Substitutions in a minibinder against an SCP2 domain-containing protein

The target is an SCP2 domain-containing protein from unclassified Theionarchaea.

Target sequence: MTAEDVYKFLQMIVQQGNKKEDALKIMEEWVGPYHGKVLQVETDGKFYYVIITKKGAKAKEGEYPSPDIIFRAPSDLLMQIFTGRADPIEAIKKWEMVVVGNGHEMVPMNQMIMAIMMGL

Starting binder: SRKARLRARMRRVLALLRRLGKGLAFFFQLSMEYLIDTYPEDNMSDEERKEAEANRDKAEKMMDKYEKKIKELLKKKEAA

Predicted complex (target, then binder):
């Protein structure tokens, strides 16, 4: 699995989220008074980000200046985690995956992901 | 304690999420750990105590909602 596979997965998630009314409502509430929320993904020397706005989400290539949450891990590991074949908590304990972010952001992020993924 | 009961419930919901196989356990655990353990237990101001109680209420409400949905999805998956 490659960094491009991770990017394609992020694109699929945002595409699905933009179709789901409950996911869009969570995004609107999460963004609140801000212009957007940004999830940065750093994998195998590549940079991708997901930007969430009141009108939905987009996946982009590149590094965002001040992301709200950062996920850093090898692409093969990220794809295993995303597909349920690896334990993300064990990856963090082994320092194979790094998650950086304000704890307040983890709650609405989880709510968004649950709304998108449980509906698939 | 309430904290201990919420953690025990969190672990049960995580086990259900792992059975679904959608990689959701990670995101759920991150949010629940934050909500259940927002502040140190010993030295909270009145404002911090109110926030901690509100966060634990939110964690319980989220587990009520998601546990029901997860059980429904597992029933469908296992029936197919």

Every structure and every effect on binding described here is computed, not measured.

What happens when the binder's first helix receives L17R? The substitution is predicted to impair binding. L17 rests against target M114, whereas the arginine variant cannot be placed reliably. A charged group probably makes a poor partner for methionine, and the starting design remains the current lead.

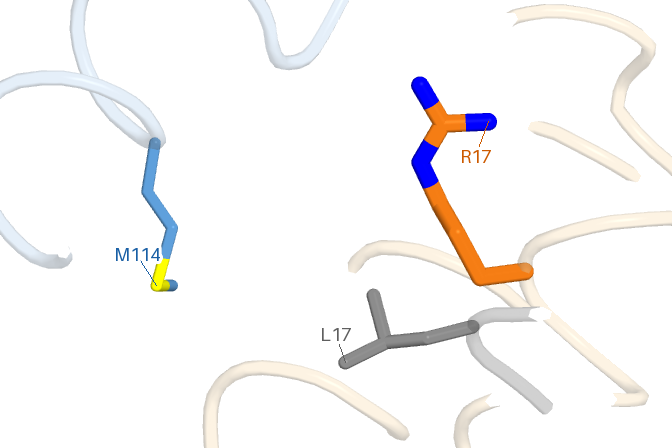
L17R beside target M114, with the old side chain in gray, the new one in orange and the target in blue. The close-ups each come from a single predicted structure, whose polar contacts are dashed; the text goes by what most predictions agree on, which may be fewer bonds.

How does F28I, in the second helix, fare? The predicted effect is strongly negative. The backbone of F28 hydrogen-bonds to target N110, and the variant has no dependable bound structure. Isoleucine has the same backbone groups, so its branched shape or the missing ring may disturb how this segment sits.

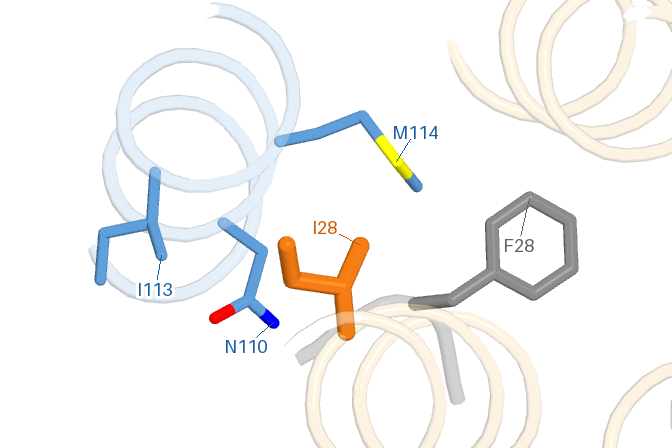
F28I with target N110, I113 and M114.

What about F28A at the same site? It is predicted to impair binding severely, and the binding geometry is again uncertain. Alanine is small and suits helices, so branching alone cannot explain both results. The aromatic ring itself seems to matter, and F28 stays.

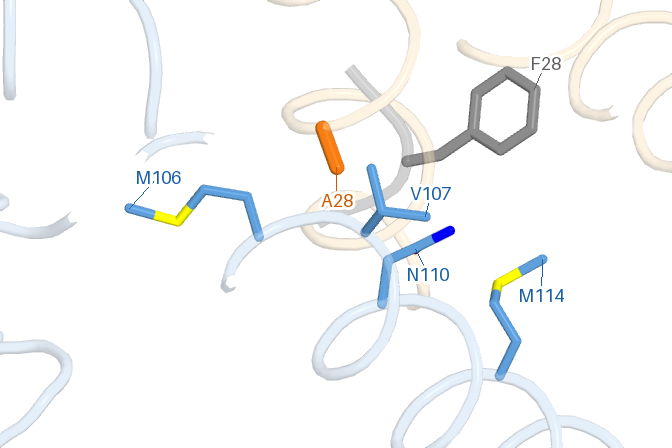
F28A laid onto the earlier design's pose, with target M106, V107, N110 and M114.

What comes of pairing L30F with Y34R in the second helix? The predicted effect is negative, so neither is kept. Binder L30 contacts target M106, and binder Y34 covers target G103, H104 and V107. Extra bulk or a new charge might disrupt this packing, but the variant has no reliable placement and the two effects cannot be separated.

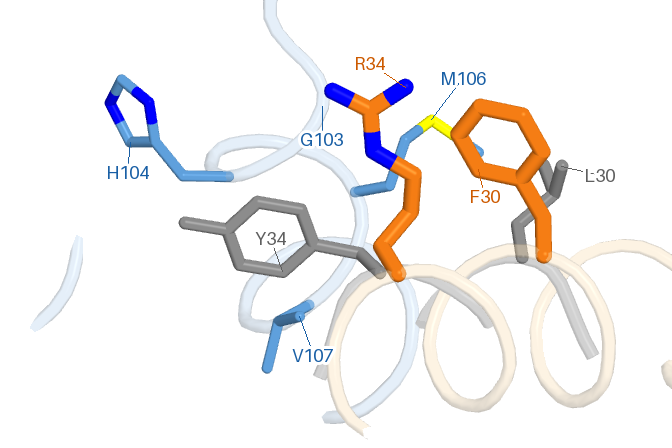
L30F and Y34R with target G103, H104, M106 and V107.

How does the binder respond to G21Y, in a loop, plus Q29W, in the second helix? Predicted binding suffers greatly, and the pair is dropped. G21 only grazes target T83, while Q29 lies against target I89. Large rings may crowd either site, and the loop may need glycine's flexibility, though the modelled complex is too uncertain to tell.

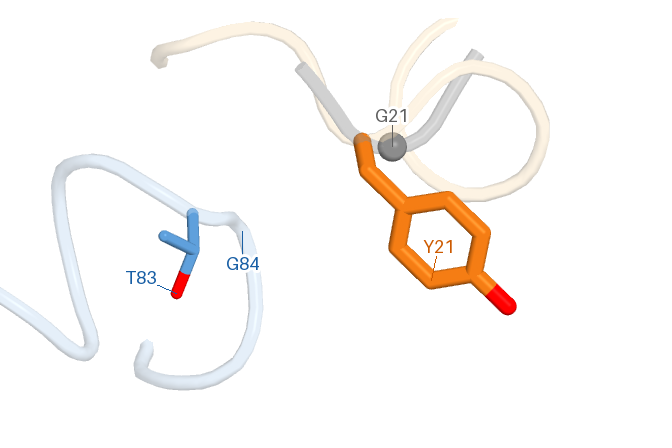
G21Y laid onto the earlier design's pose, near target T83 and G84.

What does E33T do in the second helix? It is predicted to improve binding and joins the current lead. E33 has no stable target contact, and threonine just brushes target I89. Elsewhere, binder Y66 gains a hydrogen bond to target N110 and packing against target L120, while binder K69 moves from target M118 to L120. The benefit may therefore be indirect, through a change in how the binder sits.

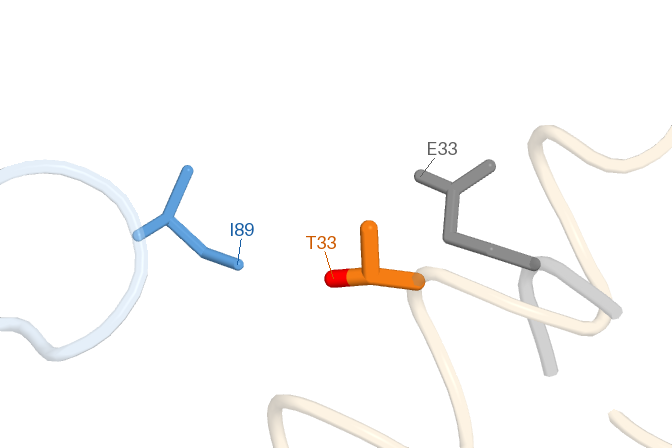
E33T beside target I89.

What follows from L30E in the second helix together with L73R in the third? The predicted effect is strongly negative, and both leucines stay. They pack against target M106 and M118 respectively, whereas the variant finds no convincing bound arrangement. Burying charges against methionines is probably costly, although this round cannot apportion the loss.

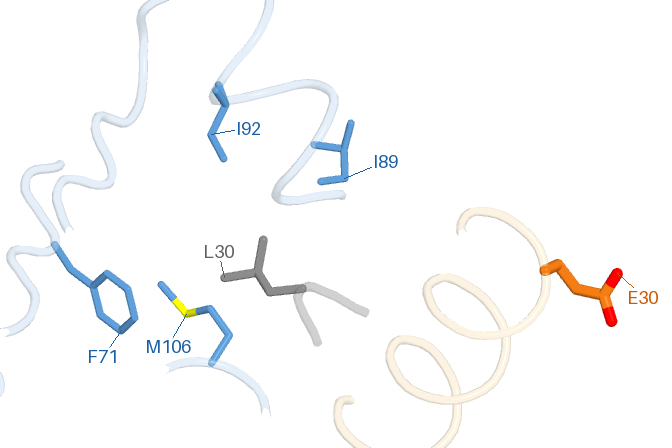
L30E laid onto the earlier design's pose, with target F71, I89, I92 and M106.

How does S31A, in the second helix, affect the design? This substitution is predicted to improve binding and is carried forward. Serine touches target M106, V107 and N110 and hydrogen-bonds to N110, while alanine keeps only the packing against V107 and N110. A hydrogen bond does not always repay the cost of taking a hydroxyl out of water. That, along with alanine's preference for helices, could explain the gain.

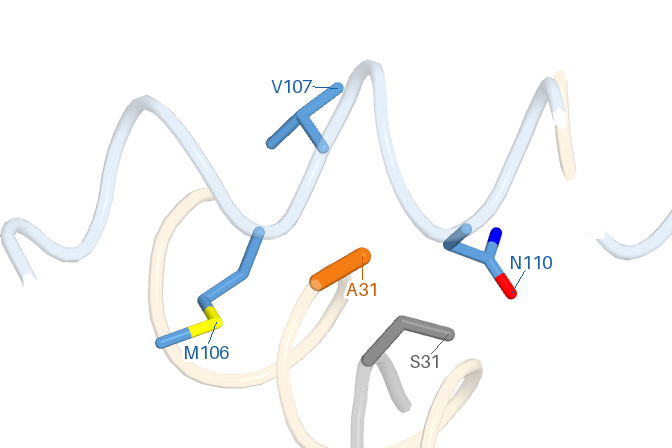
S31A with target M106, V107 and N110.

What is the effect of Y34T? It is predicted to impair binding, so the current lead stands. Threonine still touches target G103 and V107 and adds a hydrogen bond to the G103 backbone, but it loses target H104. The new bond apparently does not make up for the broad face of the ring.

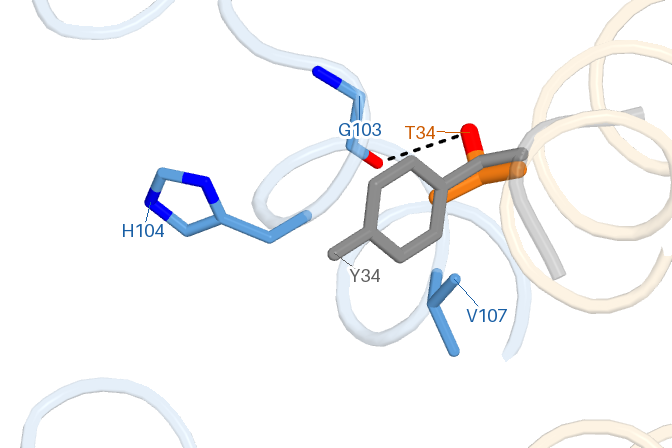
Y34T with target G103, H104 and V107.

Does A59V, in the third helix, change anything? Its predicted effect is negative, and alanine is retained. Neither side chain makes steady contact with the target, but binder M62 loses its packing against target V107. The branched valine may disturb the helix and shift this neighbour.

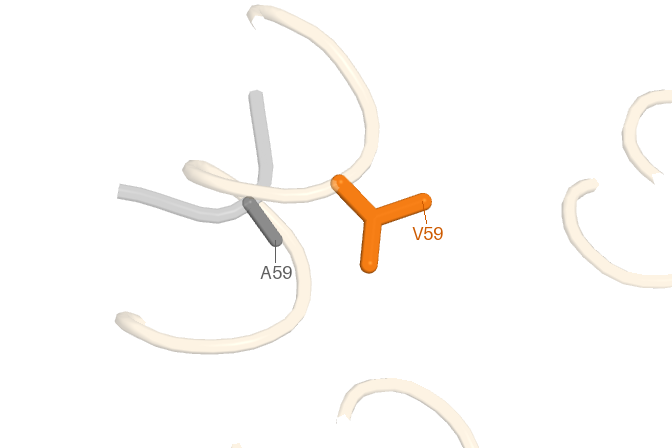
A59V, with no target residue close enough to be drawn.

Where does Y34Q leave the design? Predicted binding falls far below that of the current lead. Glutamine retains target G103 but gives up both H104 and V107. Threonine kept V107 and added a hydrogen bond, which may be why it cost less. Tyrosine stays.

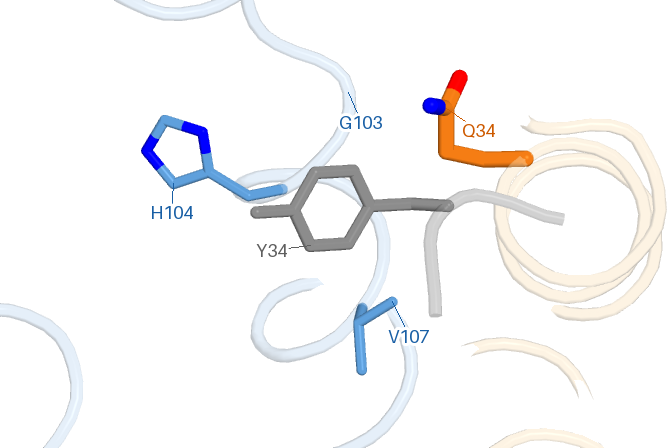
Y34Q with target G103, H104 and V107.

What results from K58Q and I70A together in the third helix? The predicted effect is positive, and both enter the current lead. Binder K58 packs against target V107, whereas glutamine only skims V107 and Q111. Alanine likewise reduces the packing of binder I70 on target M118 to a light touch. Elsewhere, binder K22 gains packing on target M117 and binder Y66 on target N110, while binder K65 loses a hydrogen bond to the backbone of target L120. The binder may settle more comfortably, but neither substitution can be credited alone.

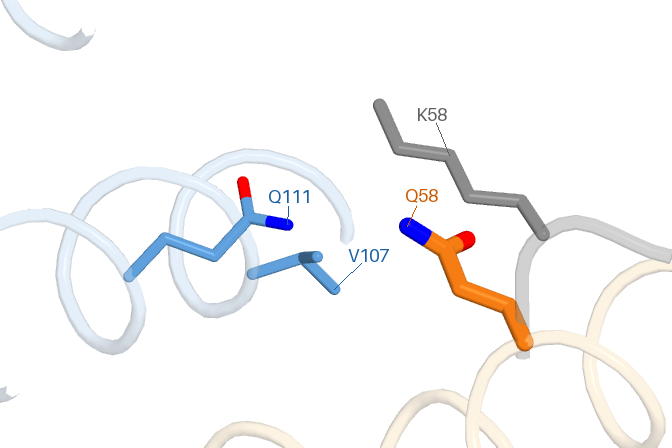
K58Q with target V107 and Q111.

How does A70Q compare? It is predicted to impair binding sharply and is not kept. Both residues make only glancing contact with target M118. Binder M62 picks up target Q111, but the packing that binder K22 and Y66 gained in the previous round disappears. A longer, polar side chain may shift the helices, though the local contact does not explain so large a loss.

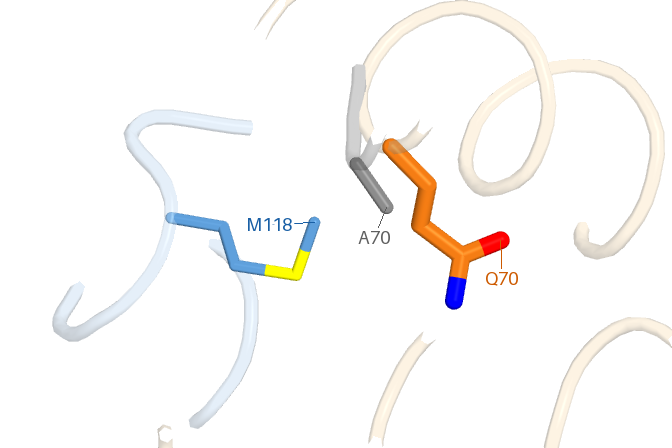
A70Q beside target M118.

What do M62L and K69L do as a pair in the third helix? Their predicted effect is strongly negative, leaving the current lead unchanged. Binder position 62 trades target V107 for Q111, and position 69 keeps target L120 but loses M118. Binder L17 also loses target M118, and binder Y66 loses target L120. Leucine may lack the reach of methionine or lysine, but the individual effects are unresolved.

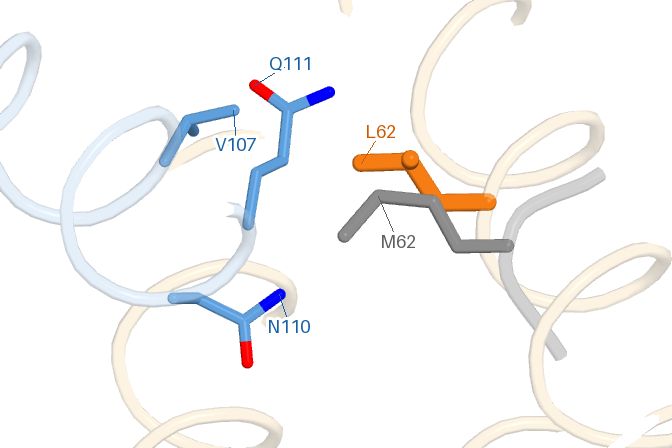
M62L with target V107, N110 and Q111.

What if F27I in the second helix accompanies Y66E in the third? The combination is predicted to impair binding and is set aside. Isoleucine keeps target M109 and I113 and adds N110. Glutamate keeps target M114 but loses tyrosine's hydrogen bond to N110 and its packing on N110 and L120. Binder F28, A31 and T33 gain contacts, yet binder F26 loses target F71 and M97, and binder Y34 loses target V107. The lost aromatic packing plausibly outweighs the gains, with either substitution potentially responsible.

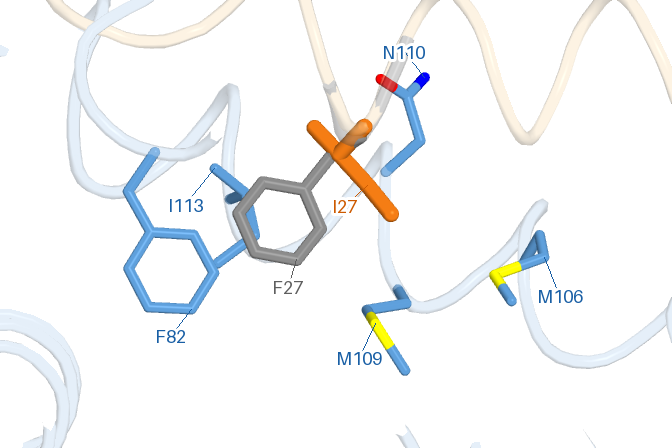
F27I with target F82, M106, M109, N110 and I113.

How does Y34G combined with A70I turn out? A large negative effect is predicted, and neither is adopted. Glycine gives up the ring's contacts with target G103, H104 and V107, and isoleucine loses alanine's light touch on target M118. Binder L20 gains M118, but binder K65, Y66 and K69 lose packing on target L120, N110 and M118 respectively. The result fits the other replacements of Y34, although restoring I70 may also contribute.

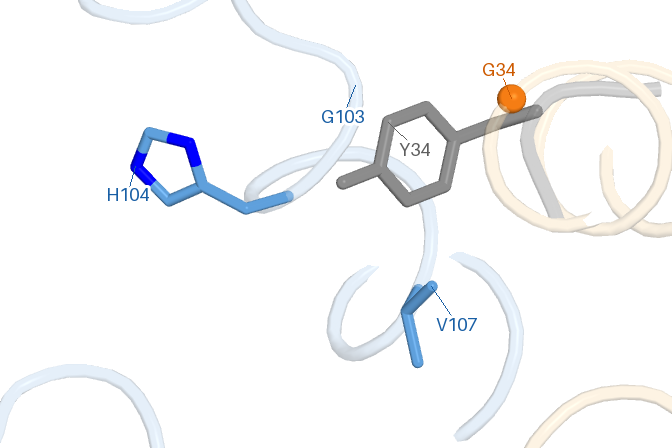
Y34G with target G103, H104 and V107.

The best design overall comes from round twelve and carries S31A, E33T, K58Q and I70A. Its predicted binding is far better than that of the start, and its interface is modelled with confidence.

Final binder: SRKARLRARMRRVLALLRRLGKGLAFFFQLAMTYLIDTYPEDNMSDEERKEAEANRDQAEKMMDKYEKKAKELLKKKEAA

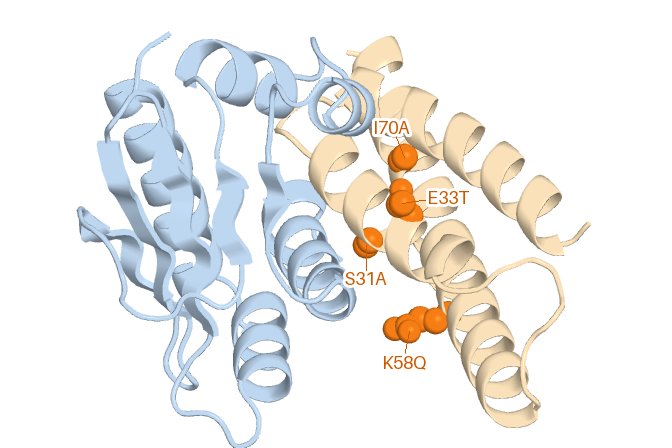
The whole final complex, with the target in pale blue, the binder in pale orange and the side chains that differ from the start as orange spheres.

The predictions favor a largely nonpolar binding face centred on the second helix. Aromatic residues carry much of it: binder F26 against target F71, I81, F82, P88 and M97, binder F27 against target M109 and I113, binder F28 against target M114, and binder Y34 across target G103, H104 and V107. Single substitutions support the rings at 28 and 34 most directly, while the case for F26 rests on contacts alone. Binder leucines 17, 24, 30 and 73 cover the target's methionines. From the third helix, binder M62 reaches target V107, binder Y66 combines packing with a hydrogen bond to target N110, and the long side chain of binder K69 lies on target M118 and L120.

Around these contacts, the predictions favor alanine at binder positions 31 and 59, threonine at 33, and glutamine at 58 together with alanine at 70. They disfavor replacing the methionine-facing leucines with charged residues, removing the aromatic rings, placing valine at 59 or glutamine at 70, and adding large rings at 21 and 29 together. On this target, well-fitted nonpolar packing appears to count for more than any one hydrogen bond.